Designing a minibinder against a YdhG-like protein

A tyrosine on a beta strand stood out at this site, offering both a ring to pack against and a hydroxyl for hydrogen bonding. It belonged to our target, a bacterial YdhG-like domain-containing protein, which we paired with a 68-residue helical minibinder. Every structure and binding effect described here came from prediction, and none from measurement.

Target sequence: MPSEKNFTPIFDQLKKILKEYEPEMVVKTDSSEQYYLDTHKINPVNNKIIFFAATIIKKNYVSFYLMPIYSYPELLNEIPDSLRKRMQGKSCFNFKAPDDDLFQELKILTNKGYQKYKEMDLI

Starting binder: SLAEFEATLARIRELLKAGRRGSANNALMFFRMNYGVDDPEVWQQFHRLMDLIEEYDNEDIDFADNDQ

Folding the sequences together gives this model.
């Protein structure tokens, strides 16, 4: 049965945001429905691999996880309300439809997250 | 570990019953950050928790600020 909702275009656009960082990261999963990036670094406090970002097709939406905003919520201070409304918790944005303006804002935020992690020696 | 997974599952179920979907997602990420997901069984269970959280979501849910 074909999907009632076609999330592939959303997933492809969100994955494209993350693909810029792939050369500096560990690709944990790369499939038609999931793309996960870890850093090469380990958190020295608990000795666990540091997760960077992911995009995942779910049943009812496509999720974009960005862990730097969990760690450094000040990165969210300047995002538009339209993007903030897509958040579920401190590190996840959910989308049911393409939105070029929101995805551009998310690309900017992702780069700020990357720069913050690099400044803090987490990448 | 499976013990840490079961504690996280119990916490997530409690949060979902209280309507705290954002907090449930935060608990899931807390588990990943603190216990890791390199073990294939743990990775599978991590995604099972993610599916559980989505089971409580509706198409028109406002995702902002539900776990402040």
């Amino acid at each position: 049965m074909p999907s009632e909702k076609n999330f592939t275009p959303i997933f492809d656009q969100l994955k494209k945001i993350l693909k810029e960082y792939e050369p500096e990261m560990v690709v944990k999963t790369d499939s038609s429905e999931q793309y996960y990036l870890d850093t090469h670094k380990i958190n020295p406090v608990n000795n666990k691999i540091i997760f960077f970002a992911a995009t995942i097709i779910k049943k009812n939406y496509v999720s974009f996880y960005l862990m730097p905003i969990y760690s450094y919520p000040e990165l969210l201070n300047e995002i538009p309300d339209s993007l903030r409304k897509r958040m579920q918790g401190k590190s996840c944005f959910n989308f049911k439809a393409p939105d070029d303006d929101l995805f551009q804002e998310l690309k900017i935020l992702t780069n700020k997250g990357y720069q913050k992690y690099k400044e803090m020696d987490l990448i | 570990s499976l013990a840490e997974f079961e504690a996280t599952l119990a916490r997530i179920r409690e949060l979902l019953k209280a309507g705290r979907r954002g907090s449930a997602n935060n608990a899931l990420m807390f588990f990943r950050m603190n216990y890791g997901v390199d073990d294939p069984e743990v990775w599978q269970q991590f995604h099972r928790l993610m599916d559980l959280i989505e089971e409580y979501d509706n198409e028109d849910i406002d995702f902002a600020d539900n776990d402040q």

That tyrosine was target Tyr65, touched by Asn25 and Met29 from the binder's second helix and Met50 from its third. At each step, a script made replacements in the parent sequence, meaning the best binder so far.

Step 1. We began with Arg32Leu + Glu54Lys + Asn66Asp. Arg32 formed a salt bridge with target Asp38 and lay against Phe51; Glu54 contacted target Lys58, Lys59, Asn60 and Tyr61; Asn66 grazed target Gly89. Carrying these replacements, the modelled complex appeared far less stable than the parent's. No reliable pose emerged. Removing a salt bridge and placing a lysine beside target lysines were both plausible causes.

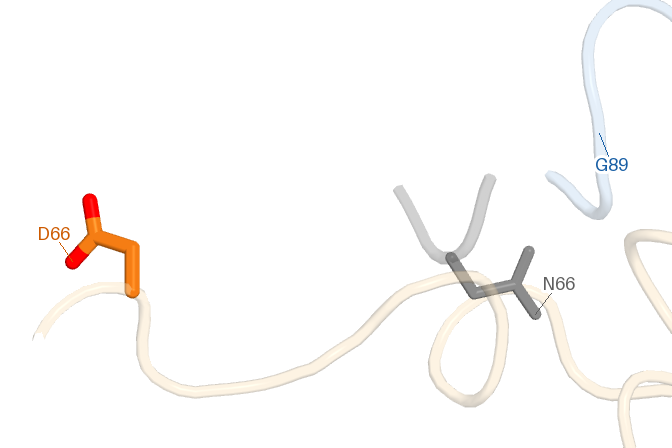
Asn66Asp near target Gly89, overlaid on the parent pose, with the old side chain gray, the new one orange and target residues blue. Throughout, dashed lines are the polar contacts of just the one model drawn; the text follows the consensus of the predictions, so the two can differ.

Step 2. In Arg21Trp + Ala64Gly, the helix-two arginine had only brushed target Gln88, and the loop alanine had no steady partner. Applied to the parent sequence, the pair was predicted to disfavor binding strongly. The binder could not be placed with confidence, and such sparse contacts did not explain why.

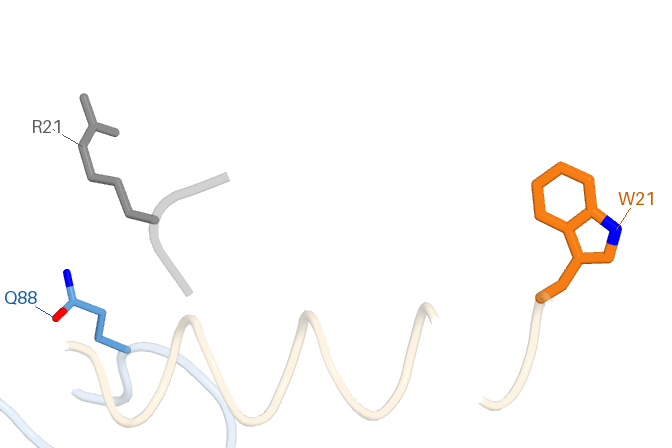
Arg21Trp near target Gln88, overlaid on the parent pose.

Step 3. Phe30Leu + Asp38Tyr + Asp67Glu changed binder residues that skimmed the target: Phe30 at Tyr70, Asp38 at Lys28 and Ile49, and Asp67 at Lys90. This variant was a much weaker predicted binder than the parent, with no dependable pose. The aspartates may have complemented nearby lysines, or Phe30 supported the fold, but the contacts could not settle it.

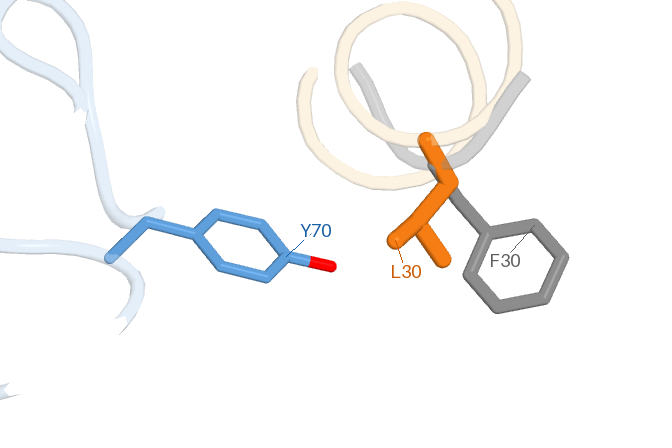
Phe30Leu near target Tyr70, overlaid on the parent pose.

Step 4. Next came Asn26Ala + Ala64Gly. Asn26 rested on target Gly89 and Lys90 and hydrogen-bonded to the Lys90 backbone, while Ala64 had no regular contact. The result was a far looser binder in the prediction, and its position was uncertain. Alanine has no side-chain hydrogen bond to offer, though the flexible glycine, shared with step 2, could also have been responsible.

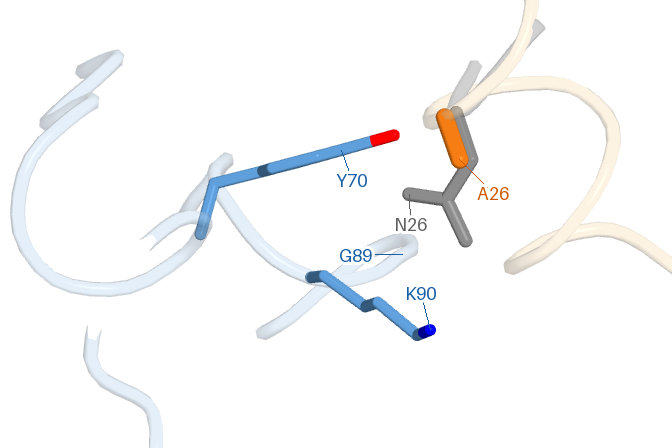
Asn26Ala with target Tyr70, Gly89 and Lys90, overlaid on the parent pose.

Step 5. Asn34Leu + His47Gln altered both contacting helices. Asn34 grazed target Asn46 and Lys48; His47 packed against and hydrogen-bonded to target Tyr36. With these replacements, the computed complex looked much less stable than the parent's and lacked a trustworthy pose. Leucine may have suited that polar edge poorly, but the two effects could not be separated.

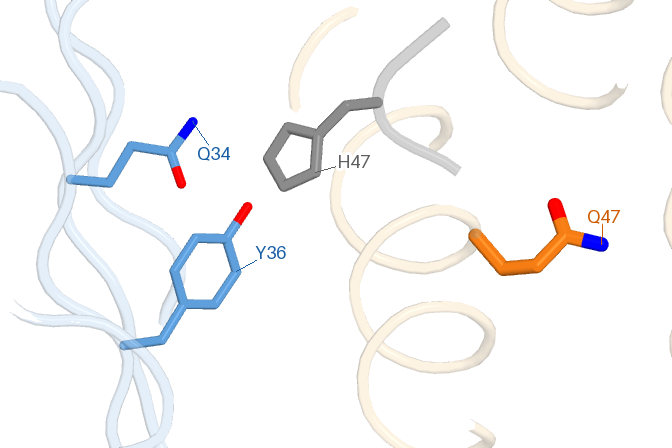
His47Gln with target Gln34 and Tyr36, overlaid on the parent pose.

Step 6. In Glu54Ser + Asp57Met + Phe63Asp, Glu54 had hydrogen-bonded to the backbone of target Lys59 and Asn60, Asp57 had no steady contact, and Phe63 lay on target Met87. The combination heavily disfavored predicted binding, leaving no convincing arrangement. Trading an aromatic ring for a charge beside methionine was one possible cost.

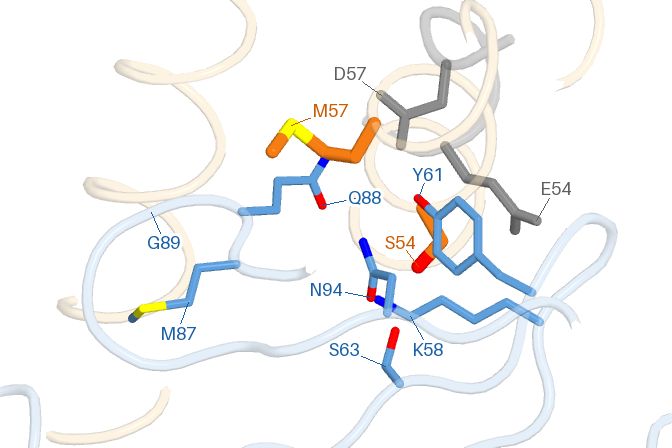
Glu54Ser + Asp57Met, overlaid on the parent pose, with target residues including Lys58, Tyr61 and Met87.

Step 7. Asn34Glu + Glu54Tyr + Phe63Tyr revisited binder positions near target Asn46 and Lys48, Lys58 and Lys59, and Met87, respectively. The variant was expected to bind far more weakly than the parent. Its pose was unresolved. A bulky ring at the end of helix three may have crowded the target, although Asn34 had now been replaced in two unfavorable variants.

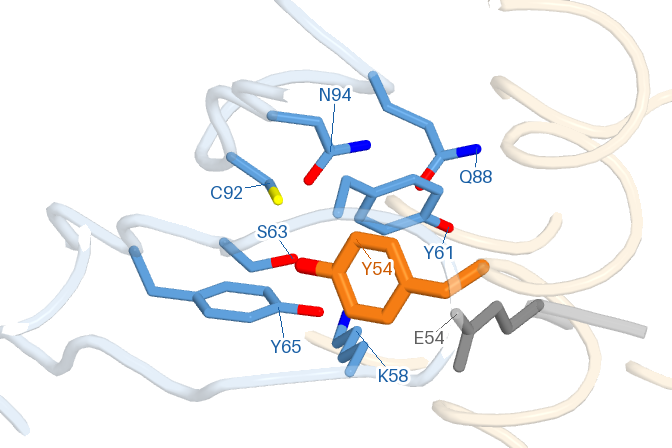
Glu54Tyr, overlaid on the parent pose, with target residues including Lys58, Tyr61 and Tyr65.

Step 8. We then evaluated Asn26Asp + Val37Ser. Asn26 held the target's Gly89–Lys90 loop, and Val37, in a binder loop, just reached target Lys28. The result was a tighter predicted binder and became the parent sequence. Asp26 kept the packing and backbone hydrogen bond, while adding negative charge near Lys90. Ser37 hydrogen-bonded to target Asp38, packed on Lys28 and bonded to it through the binder backbone. Elsewhere, binder Phe46 met target Tyr36 as His47 lost its bond there. Either replacement could have supplied the gain through a better polar match.

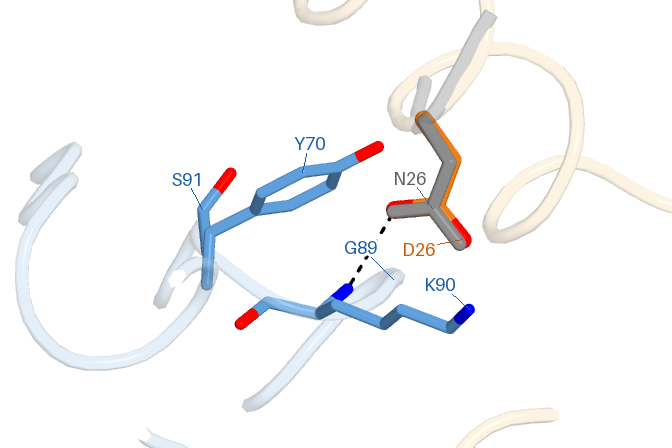
Asn26Asp with target Tyr70, Gly89, Lys90 and Ser91.

Step 9. Asn25Leu + Asp26Ser changed neighbors on helix two. Asn25 hydrogen-bonded to target Tyr65 and Gln88, and Asp26 to the target's Lys90 backbone. Carrying both, the predicted complex appeared far less stable than the parent's. No clear pose remained. Leucine could not reproduce the asparagine's bonds, and serine was perhaps too short to stand in for aspartate.

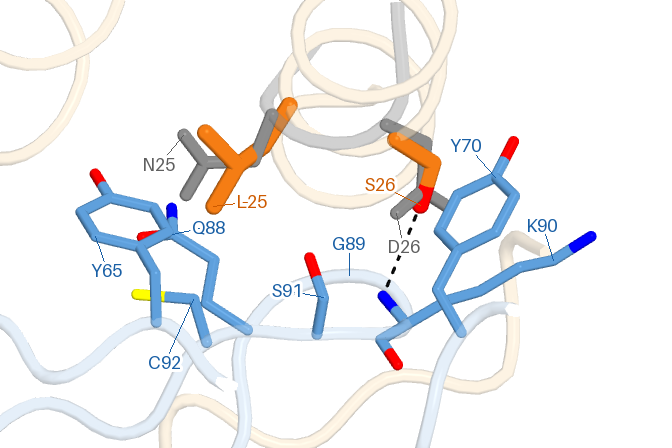
Asn25Leu + Asp26Ser with target residues including Tyr65, Gln88 and Lys90.

Step 10. Gly22Ser + Gly36Glu + Glu54Phe replaced glycines lying close to target Gln88 and Gly89 and to target Lys48, plus the glutamate against target Lys58 and Lys59. Applied to the parent sequence, they sharply disfavored modelled binding, and the placement was unreliable. The ring may have been too large, or the binder loop may have needed glycine's flexibility.

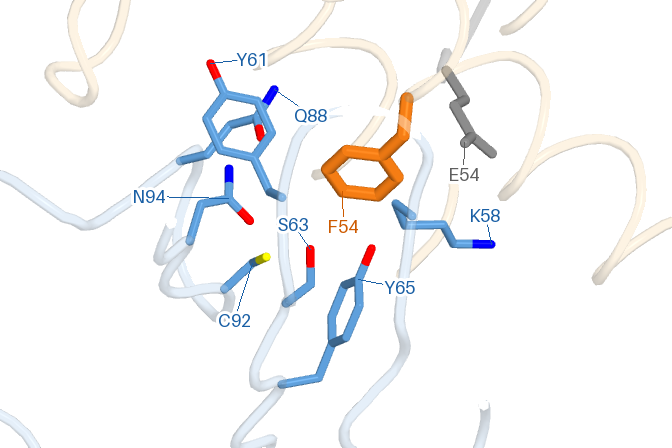
Glu54Phe with target residues including Lys58, Tyr61 and Tyr65.

Step 11. In Ser37Thr + Glu54Met, the serine had engaged target Lys28 and Asp38, and the glutamate target Lys58 and Lys59. This variant was a weaker predicted binder than the parent. Thr37 kept only its backbone bond to Lys28, and Met54 only the packing on Lys58. The lost hydrogen bonds probably mattered, with threonine's extra methyl perhaps misdirecting its hydroxyl.

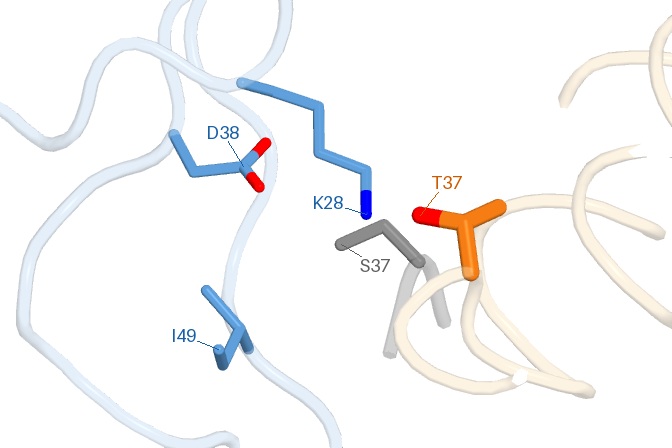
Ser37Thr with target Lys28, Asp38 and Ile49.

Step 12. Next we considered Met33Leu + Trp43Tyr. Met33 packed on target Met67 and Tyr70 and made a backbone bond to Asn46; Trp43 lay against target Lys28 and Tyr36. The resulting binder was computed to be much looser than the parent. Leu33 sat on target Phe51 instead, and Tyr43 found no lasting partner. Binder Met29 also lost target Met67, and binder Ser37 lost target Lys28. Methionine's reach and tryptophan's broad ring seemed hard to replace, though neither was tested alone.

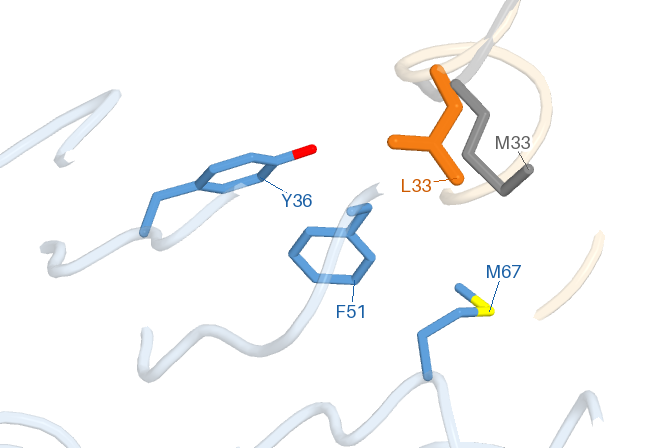
Met33Leu with target Tyr36, Phe51 and Met67, with the old binder overlaid on the new pose.

Step 13. Arg21His + His47Gln changed residues that, in this parent, only brushed the target, at Gln88 and at Gln34 and Tyr36, respectively. Carrying the pair, the modelled complex appeared more stable, and both were carried forward. His21 packed on target Gln88, and Gln47 hydrogen-bonded to target Gln34. Binder Arg32 gained bonds to target Tyr36 and the Ile49 backbone. Both edges had apparently become better matched. Because His47Gln was acceptable here, Asn34Leu became the likelier culprit in step 5, although the parents differed.

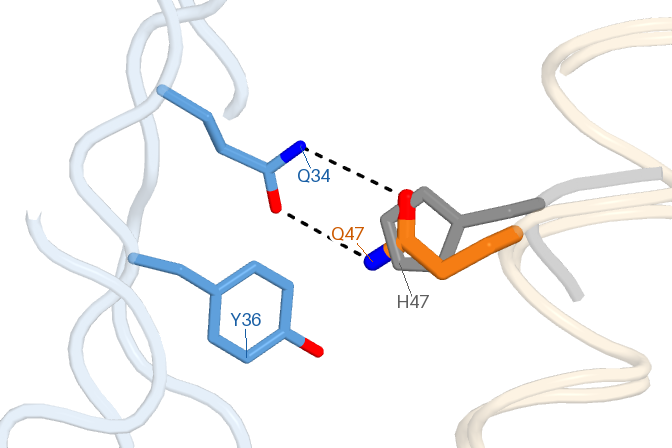
His47Gln with target Gln34 and Tyr36.

Step 14. In His21Ser + Gly22Thr + Asn66His, His21 had packed on target Gln88, Gly22 had skimmed target Gln88 and Gly89, and Asn66 had no steady contact. Applied to the parent sequence, the set disfavored predicted binding. Ser21 scarcely reached Gln88, and His66 remained unengaged. Thr22 packed on and hydrogen-bonded to Gln88, but binder Asn25 lost its bonds to that residue. The new contact may therefore have displaced more useful ones.

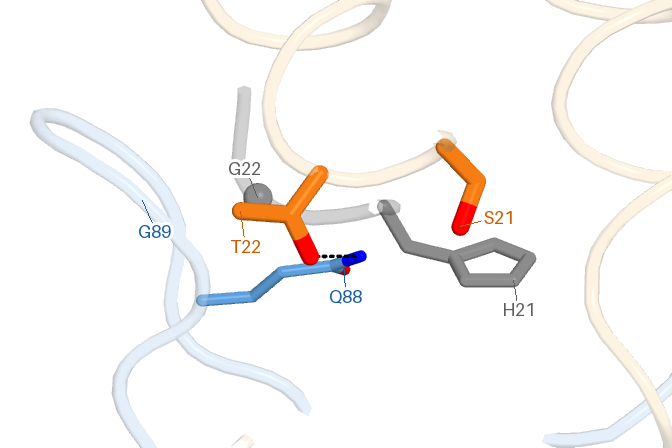
His21Ser + Gly22Thr with target Gln88 and Gly89.

Step 15. Glu54Ala + Glu55Arg + Asn58Asp altered the end of helix three and the following loop. Glu54 contacted target Lys58 and Lys59, Glu55 had no regular partner, and Asn58 grazed target Asn60. The variant was a stronger predicted binder and became the parent sequence. Ala54 packed on Lys58 and made a backbone-to-backbone bond with Lys59, while Arg55 and Asp58 made only glancing contact. Binder Asp57 left target Tyr61 for a salt bridge with Lys59, and binder Asn25 gained packing on target Tyr65 and Cys92. Compact, helix-favoring alanine may have allowed a closer approach. Serine had fared badly in step 6, but with different accompanying replacements.

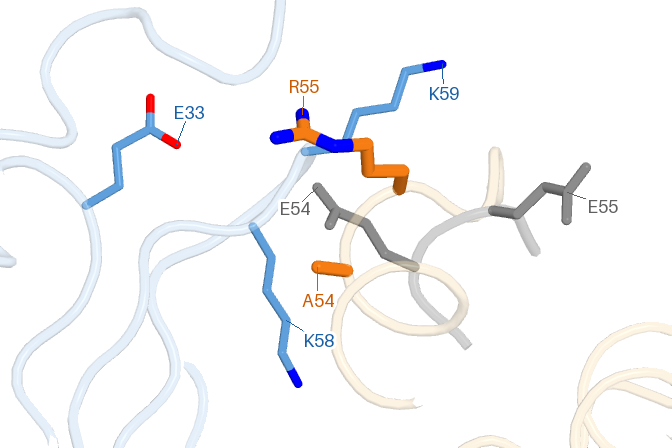
Glu54Ala + Glu55Arg with target Glu33, Lys58 and Lys59.

Step 16. We evaluated Met29Ile + Ile61Val. Met29 lay among target Phe51, Tyr65, Met67 and Tyr70, and Ile61 against target Tyr61. The result was predicted to bind about as tightly as the parent, which we retained. Ile29 kept the same partners, suggesting that this patch accepted either hydrophobic shape. Val61 only skimmed target Tyr61 and Gln88, and the salt bridge from binder Asp57 disappeared without an evident net cost.

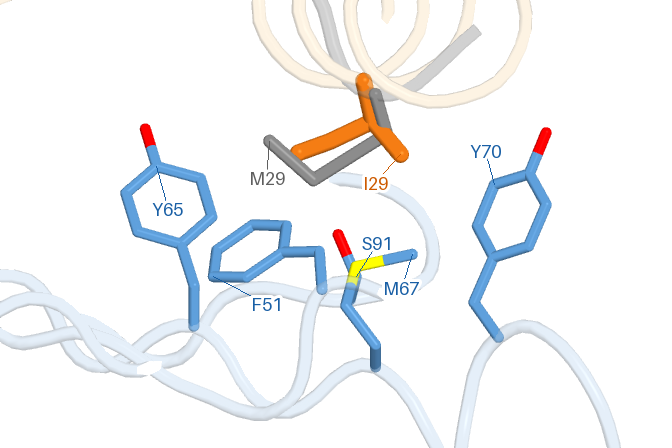
Met29Ile with target Phe51, Tyr65, Met67, Tyr70 and Ser91.

The best design overall came from step 15 and carried Arg21His + Asn26Asp + Val37Ser + His47Gln + Glu54Ala + Glu55Arg + Asn58Asp. Its predicted binding was far better than that of the starting binder, and its modelled interface was confident.

Final binder: SLAEFEATLARIRELLKAGRHGSANDALMFFRMNYGSDDPEVWQQFQRLMDLIARYDDEDIDFADNDQ

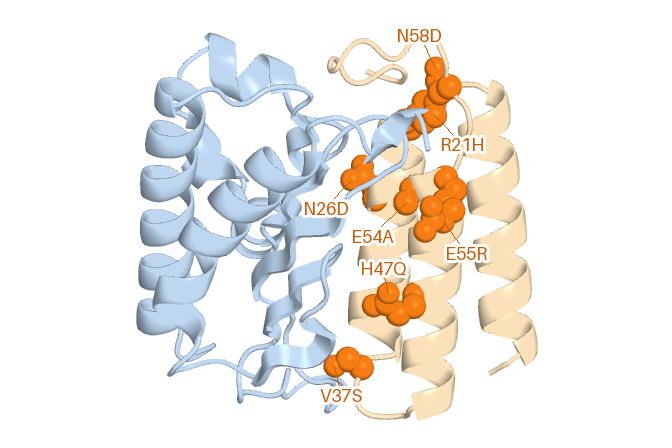
The final complex, with the target pale blue, the binder pale orange and side chains that differ from the start shown as orange spheres.

What, then, did this target want? Replacements always came in groups, so individual preferences remained inferences. The predictions favored a hydrophobic center: methionine or isoleucine at binder position 29, Met33 against target Met67 and Tyr70, and Met50 against target Ile56 and Tyr65. Beside it, binder Trp43 and Phe46 covered target Tyr36.

Around that center, they favored well-fitted polar groups: Asn25 for target Tyr65 and Gln88, Asp26 for the target's Lys90 backbone, and Arg32 and Ser37 for target Asp38. At the edges, they favored His21 against target Gln88, Gln47 against target Gln34, and Ala54 beside target Lys58 and Lys59. They disfavored variants that removed central hydrogen bonds, shortened Met33 and Trp43, put aromatic rings or lysine at binder position 54, or replaced the lightly contacting Gly22, Asn34 or Ala64.